This target's surface poses a mixed chemical problem. One stretch is rich in aromatic rings and proline, which favor snug, largely nonpolar contact. Beside it lie glutamines that want hydrogen-bonding partners, and charged residues of both signs that reward a well-placed opposite charge and punish a careless one. A small helical binder has to satisfy all of these at once.

The target is a JAB1/MPN/MOV34 metalloenzyme domain-containing protein from Acidobacteriota, from a family best known for metal-dependent enzymes that cut ubiquitin linkages. The binder is a 76-residue minibinder.

Target sequence: MLTLNAGAWSAMVEHARAEYPRECCGVLLGHLDPADEDVRTATVAIPCRNAYDGDQRDRFFIDPGDQLAAQKRARVEDLEVLGFFHSHPDDEAYFSATDLANSWPWYSNVVVSVRNGEVAGAACFRADEERTRADEEQLNLPE

Starting binder: RKKKLERLIRNISQLMDKFVKFFKQNGNFATEEAYKLLFEFFADIGEDLGDFTPEELEEFRREFRKMFEEFKKRLQ

Here is the predicted structure of the unmutated complex.
């Protein structure tokens, strides 16, 4: 279960809108429940550049420098790297085979649907240890 | 403490996977940009090791060797 606080969600929405019709992407930072690492709260969403070397309307690649900077911030602020987010311009919030192949186990992956420049929905997924399937994770948005 | 070591190992593994994919996507392993990213990556690992016990450092060294050998194979 992943809960996004208002600040993290607002940053994700702003980044997704600003990058439309390109896929946006970024890193989620926050906290794990001390009793259950499957209960997570994202308090910071860090917008990252999409460094995909092709058509970004249906592909993304988080800029490695931006991702490294996000991990350094997590260390400095005593936050966990919970996972990542990206957007699907003019499409649904689903986890494609390409998304799964580029994912890593344990992390929460939020997909944000953006239709005509406006956020239309979101869903969250985790890859299994072998990265052969993605399971939907309960996503709690603010409001 | 053991959770902190597990988190560090996980974050390193995930970043190595992304660096491999980035280098393959760009097809150029000798660029100044690639060198800078690798340098920053190894420096960041060093900063995360400061609070570990000698036993934890030995476990980390063992795991890091495995990850680094796989990283080298994937870049060839």
């Amino acid at each position: 279960m992943l809960t996004l606080n208002a600040g993290a969600w607002s940053a994700m929405v702003e980044h997704a809108r600003a990058e439309y019709p390109r896929e946006c992407c970024g890193v989620l930072l926050g906290h794990l429940d001390p009793a259950d690492e499957d209960v997570r709260t994202a308090t910071v969403a860090i917008p990252c550049r999409n460094a995909y070397d092709g058509d970004q309307r249906d592909r993304f690649f988080i800029d490695p420098g931006d991702q490294l900077a996000a991990q350094k911030r997590a260390r400095v602020e005593d936050l966990e790297v919970l996972g990542f987010f990206h957007s699907h311009p003019d499409d649904e919030a689903y986890f494609s085979a390409t998304d799964l192949a580029n994912s890593w186990p344990w992390y929460s992956n939020v997909v944000v649907s953006v239709r005509n420049g406006e956020v239309a929905g979101a869903a969250c997924f985790r890859a299994d240890e072998e990265r052969t399937r993605a399971d939907e994770e309960q996503l709690n948005l603010p409001e | 403490r053991k959770k902190k070591l597990e988190r560090l190992i996980r974050n390193i593994s995930q970043l190595m996977d992304k660096f491999v994919k980035f280098f393959k996507q760009n097809g150029n392993f000798a660029t100044e940009e690639a060198y800078k990213l690798l340098f920053e990556f190894f420096a960041d690992i060093g900063e995360d090791l400061g609070d570990f016990t000698p036993e934890e450092l030995e476990e980390f060294r063992r795991e890091f060797r495995k990850m680094f050998e796989e990283f080298k194979k994937r870049l060839q």

The binder's first helix runs along the target's F61, P64, Q67 and Q71 and reaches the aromatic group W104, W106 and Y107. Its second helix and the loop after it face the target's L68, K72 and R75. Each variant below is compared with the parent, the best design so far, and replaces it only if it is predicted to bind better. Both the structures and the binding outcomes are computed, and nobody has yet tested them in the lab.

The first variant carries F19->Y and K21->L, both on the first helix. In the parent, F19 rests against the target's P64, while K21 lies on F61, hydrogen-bonds to the backbone of A101 and sits near the like-charged R131. Binding to the target under F19->Y and K21->L is predicted to be impaired, so the parent stays. The model gives no reliable placement for the new side chains. Perhaps tyrosine's hydroxyl suits P64 poorly, or leucine misses lysine's hydrogen bond; the pair cannot say which.

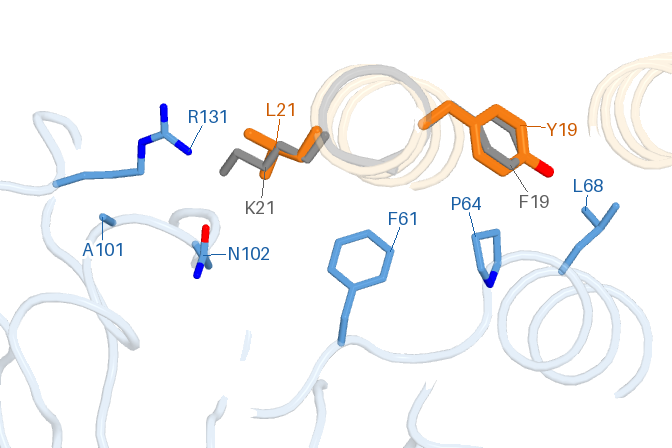
F19->Y and K21->L near the target's F61, P64, A101 and R131, with the old side chains in gray, the new ones in orange and the target's residues in blue. Dashes in these pictures mark polar contacts in a single prediction; the text follows the consensus of the predictions, so the two can differ.

Next come N11->Y on the first helix and F41->Y on the second. N11 hydrogen-bonds to the target's Y107, and F41 only grazes L68. Here the N11->Y and F41->Y pair is predicted to lower binding by a large margin, and the parent is kept. Again the modelled pose is too uncertain to read contacts from. Tyrosine is much bulkier than asparagine, so crowding at position 11 is one possible cause, but F41->Y may share the blame.

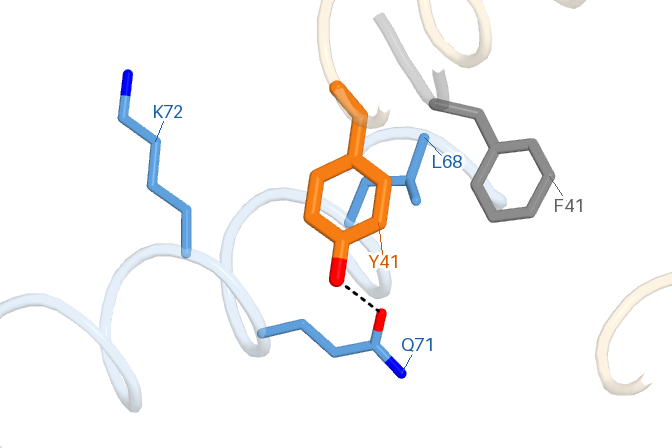
F41->Y beside the target's L68, Q71 and K72.

Q14->P is a single mutation in the middle of the first helix. Q14 hydrogen-bonds to the target's Q67 and Q71 and lies against F84, W104 and Y107. Swapping in Q14->P is predicted to leave the binder a weaker binder of the target, so the parent carries on. No dependable new contacts emerge. Proline is a poor fit inside a helix, and its ring cannot replace glutamine's hydrogen bonds; the first of these is the likelier problem.

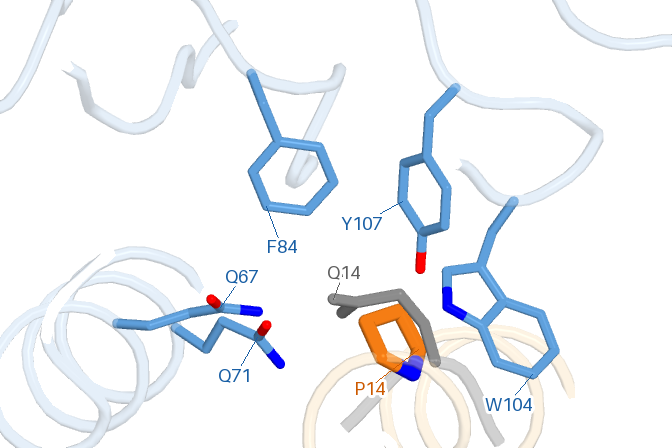
Q14->P facing the target's Q67, Q71, F84, W104 and Y107.

The next variant joins L15->Y, on the first helix, with E47->L, in the loop after the second. L15 covers part of the target's Q67, and E47 lies along R75. If L15->Y and E47->L are introduced, the predicted verdict for binding is severe impairment, and the parent is retained. The new pose cannot be trusted in detail. One plausible cost is the loss of a negative charge beside R75, though the bulkier residue at 15 could matter as much.

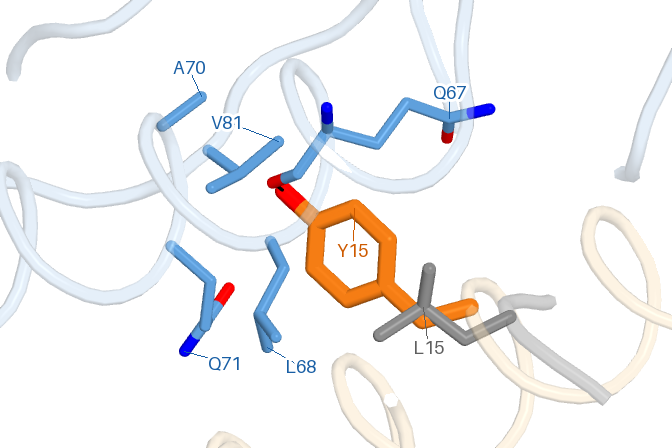
L15->Y near the target's Q67, L68, Q71 and V81.

E40->M acts alone, on the second helix. E40 makes only slight contact with the target's L68 and K72. With E40->M, the binder is expected to bind far less tightly, and the parent remains in place. The model settles on no clear pose. Methionine is uncharged, so the likely loss is a favorable negative charge near K72, even though the parent's contact there looks faint.

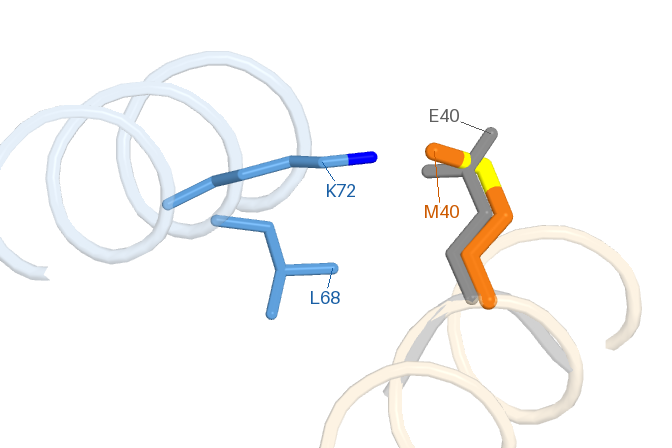
E40->M beside the target's L68 and K72.

Position 11 returns with N11->H, replacing the asparagine that hydrogen-bonds to the target's Y107. Re: N11->H on this binder, the prediction is that it binds the target just like the parent, which therefore stands. H11 keeps the hydrogen bond to Y107 and also lies against V81 and Y107. Histidine is both polar and aromatic, which probably lets it do the old job with a little added contact.

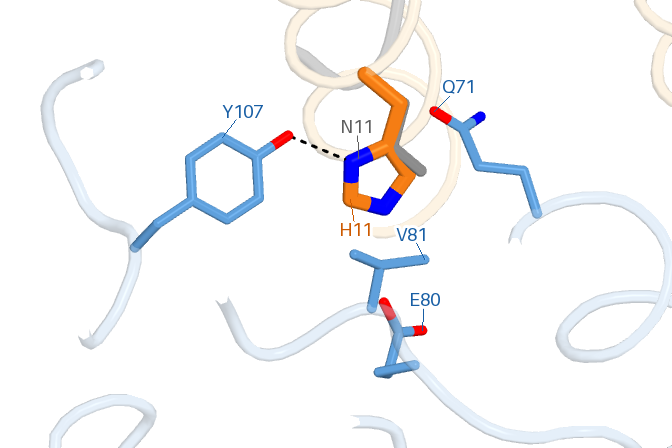
N11->H near the target's Q71, E80, V81 and Y107.

S13->D and D17->E arrive together on the first helix, where both original residues rest against the target's W104. Binding to the target under S13->D and D17->E is predicted to be badly impaired, leaving the parent unchanged. There is no firm pose to interpret. An extra negative charge at 13 finds no evident partner in W104, which may be part of the cost, but the longer acid at 17 is not cleared.

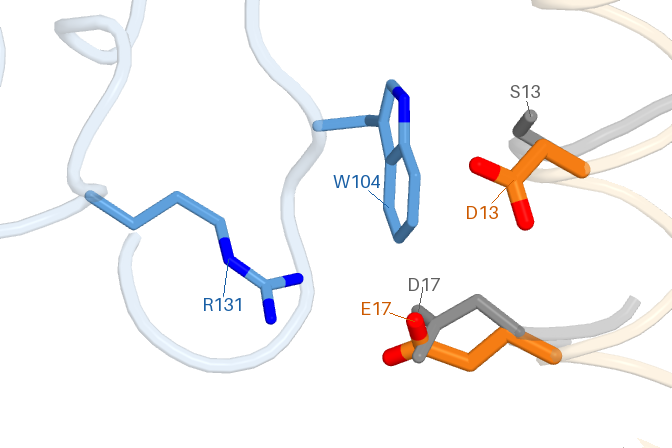
S13->D and D17->E near the target's W104 and R131.

Q25->W changes a residue near the end of the first helix. Q25 hydrogen-bonds to the backbone of the target's A51 and touches Y52 and D53. Here Q25->W is predicted to keep binding steady, so it is not carried forward. W25 loses the hydrogen bond but spreads over A51, Y52, D53 and F61. Broad aromatic contact seems to pay for the lost polar one.

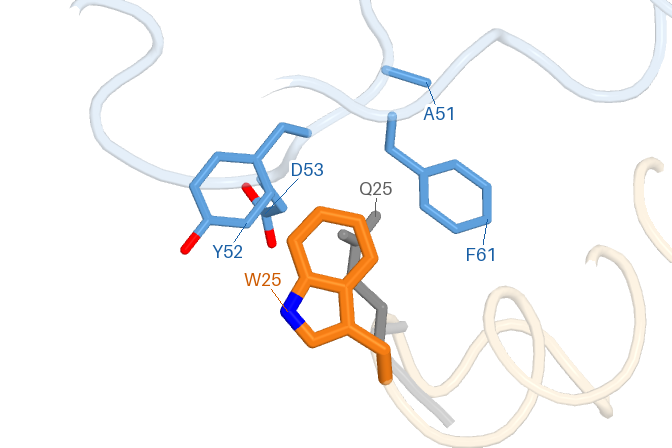
Q25->W against the target's A51, Y52, D53 and F61.

Another first-helix pair is R10->G with L15->E. R10 lies across the target's W106 and Y107, and L15 sits on Q67. Swapping in R10->G and L15->E is predicted to leave the binder a much weaker binder of the target, and the parent holds. The variant's own pose is unreliable. Glycine has no side chain to cover the two aromatics, a likely loss, while the charge brought in at 15 may add to it.

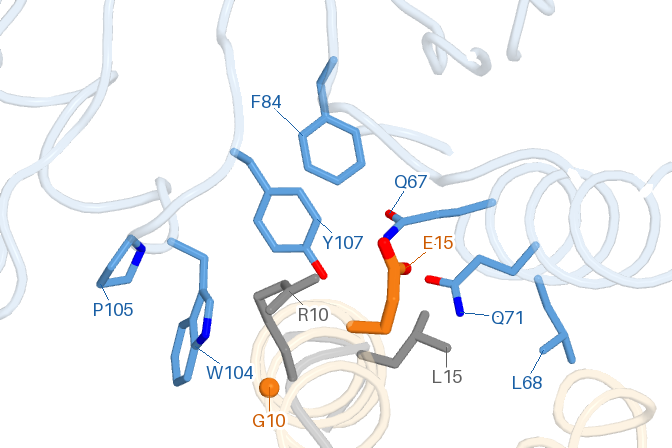
R10->G and L15->E laid onto the earlier design's pose, near the target's Q67, Q71, W104 and Y107.

S13->R and K18->E are tried together. S13 touches the target's W104; K18 touches Q67 and F84. If S13->R and K18->E are introduced, the predicted verdict for binding is no change, and the parent is kept. R13 still rests on W104 and E18 still meets Q67, though F84 is let go and K21 loses its hydrogen bond to the backbone of A101. The main contacts at both positions survive, which may be why the swap is tolerated.

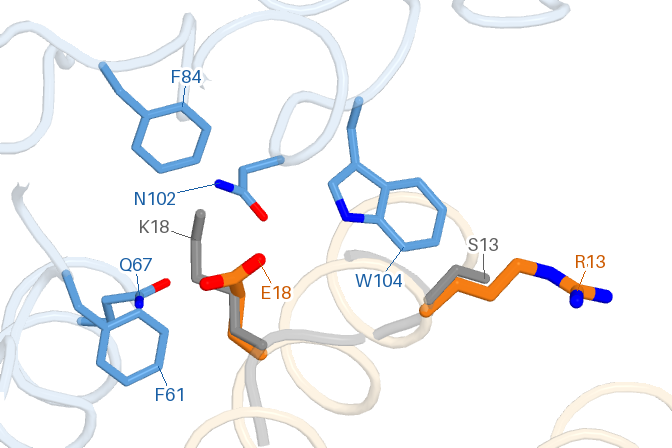
S13->R and K18->E near the target's F61, Q67, F84 and W104.

K18->N revisits that position alone, again replacing the lysine that lies against the target's Q67 and F84. With K18->N, the binder is expected to bind more tightly, and this variant becomes the new parent. N18 hydrogen-bonds to Q67 and to the backbone of I62 and touches F61. Q25 gains a hydrogen bond to the backbone of D53, while K21 loses the one to A101. A short amide probably suits this polar spot better than a long charged chain.

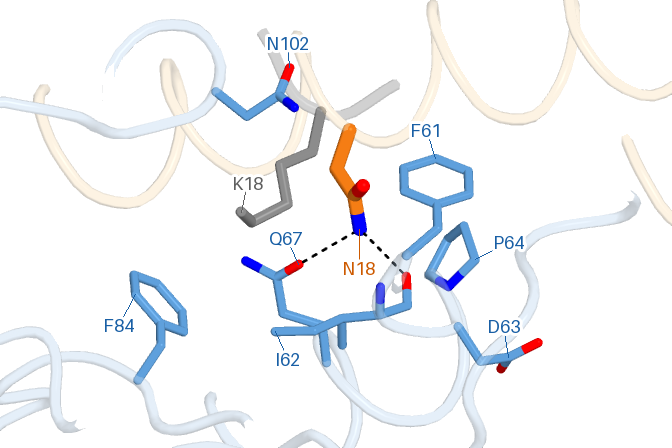
K18->N among the target's F61, I62, Q67 and F84.

On the new parent, F22->I and F41->L both trim an aromatic ring. F22 rests on the target's F61 and P64, and F41 on L68. Re: F22->I and F41->L on this binder, the prediction is that it binds the target about as well as the parent, which stays. I22 keeps both contacts and adds A51; L41 keeps L68. N18 loses its contacts with F61 and I62, while K21 picks up N102. Nonpolar replacements apparently hold these greasy contacts well enough.

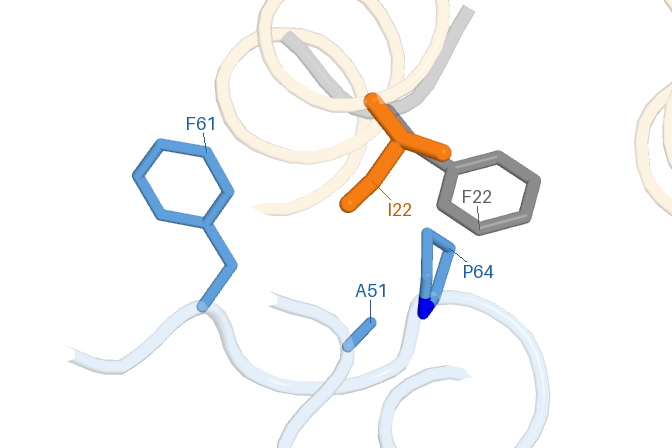
F22->I against the target's A51, F61 and P64.

K3->P, near the start of the first helix, comes with Q14->A. K3 barely reaches the target's E37; Q14 hydrogen-bonds to Q67 and lies against F84, W104 and Y107. Binding to the target under K3->P and Q14->A is predicted to be improved, so both mutations join the parent. P3 has no lasting contact with the target, and A14 keeps W104 and Y107. N11 now meets V81 and L15 meets P64, but R7's salt bridge with E37 and N18's bond to the I62 backbone are gone. Small, nonpolar alanine may sit more easily against the aromatics, though K3->P could be contributing.

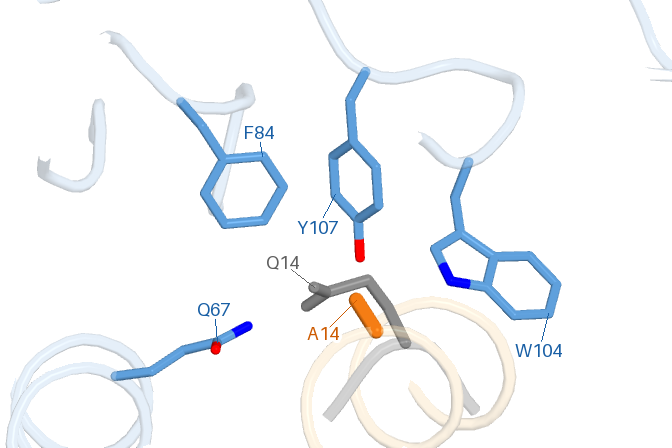
Q14->A facing the target's Q67, F84, W104 and Y107.

L8->K, on the first helix, and L37->D, on the second, follow. L8 makes no steady contact with the target, and L37 just brushes G65 and L68. Here L8->K and L37->D are predicted to raise binding, and the pair becomes part of the parent. K8 still touches nothing on the target. D37 lies against G65 but near the like-charged D63, which should not help. Elsewhere, E33 forms a salt bridge with R49, a possible source of the gain; the contacts explain the result only in part.

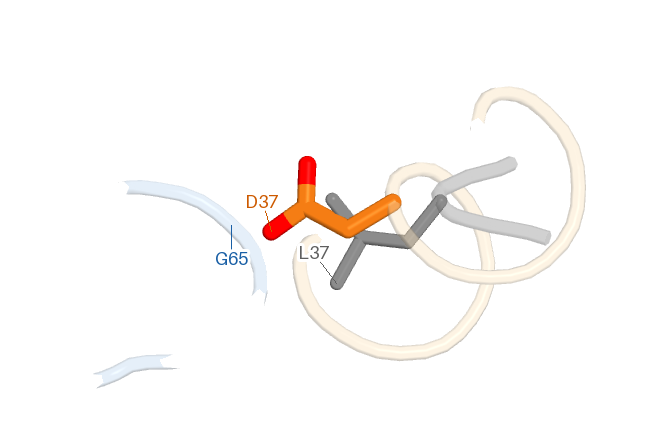
L37->D beside the target's G65.

L38->V and F41->L sit close together on the second helix. L38 has no steady contact with the target, while F41 lies on L68. Swapping in L38->V and F41->L is predicted to leave the binder a far weaker binder of the target, and the parent is unchanged. V38 still touches nothing and L41 still covers L68. The E33 salt bridge with R49 disappears, which may account for some of the loss, but so large a drop is not fully explained.

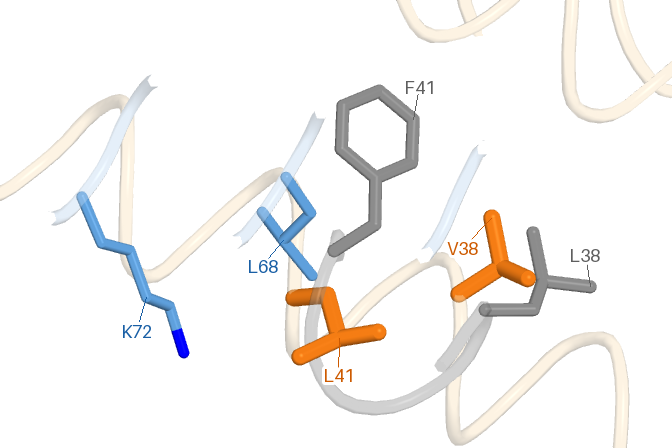
L38->V and F41->L near the target's L68 and K72.

F19->R tests position 19 by itself, replacing the phenylalanine on the target's P64. If F19->R is introduced, the predicted verdict for binding is severe impairment, so the parent stays put. R19 still touches P64, but S13 loses W104, L15 loses P64 and E33 loses its salt bridge with R49. A charged side chain is probably a poor match for nonpolar proline.

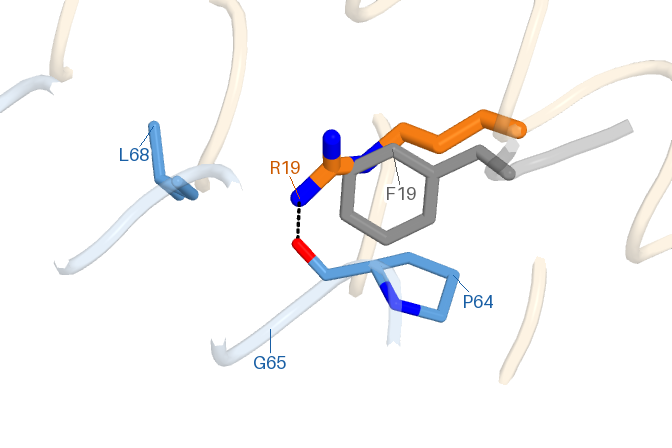
F19->R against the target's P64, G65 and L68.

Q25->N shortens a side chain on the first helix, and D44->E lengthens one on the second. Q25 hydrogen-bonds to the backbone of the target's A51 and D53 and touches Y52, D53 and F61; D44 pairs with R75 and lies against L68 and K72. With Q25->N and D44->E, the binder is expected to bind less tightly, and the parent is retained. N25 makes no steady contact, while E44 keeps the salt bridge with R75 but leaves L68 and K72. Asparagine is probably too short for its site, though D44->E may also cost something.

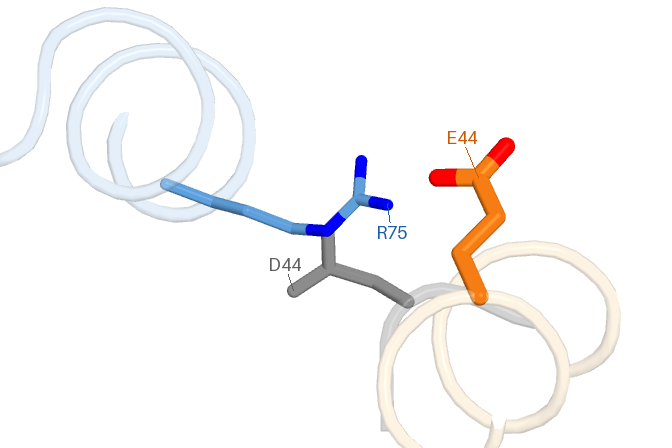
D44->E near the target's R75, with the old binder laid onto the new pose.

The parent at this point is the best design overall. It differs from the start by K3->P, L8->K, Q14->A, K18->N and L37->D, and it is predicted to bind far better than the starting binder, with a confidently modelled interface.

Best design: RKPKLERKIRNISALMDNFVKFFKQNGNFATEEAYKDLFEFFADIGEDLGDFTPEELEEFRREFRKMFEEFKKRLQ

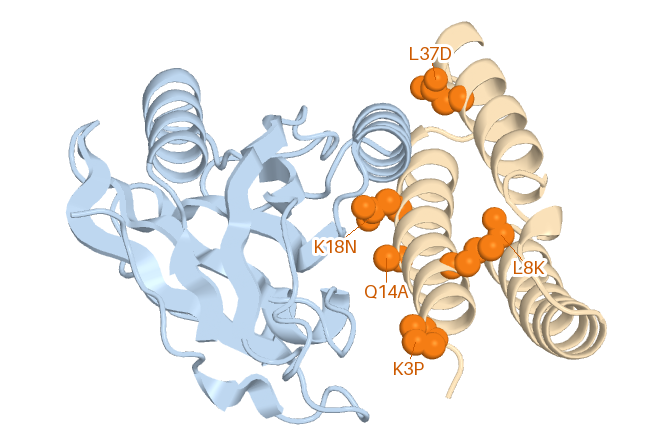
The whole complex of the best design, with the target in pale blue, the binder in pale orange and the changed side chains as orange spheres.

What does this target want from a binder? Along the first helix, the predictions favor nonpolar side chains facing F61 and P64. Phenylalanine at 19 is the clearest case, since arginine fails there alone; at 22, isoleucine seems tolerable. Leucine at 15 looks worth keeping, though its replacements were tested only in pairs. Near W104, W106 and Y107, the favored set is arginine at 10, a small residue at 14 and asparagine or histidine at 11. Proline at 14 is best avoided. Asparagine at 18 suits Q67, and position 25 needs reach: glutamine or tryptophan, probably not asparagine.

The second helix and its loop should stay acidic where they face K72 and R75. Glutamate at 40 has the firmest support, because losing it alone is predicted to be very costly. D44, E47 and D48 follow the same logic with less direct evidence, and E33 can pair with R49. Phenylalanine at 41 is the safe choice over L68, since leucine there gave mixed results in pairs. The broad predicted lesson is to match nonpolar with nonpolar and acid with base, and to be wary of bulk, charge or helix-breaking residues where the first helix lies close to the target.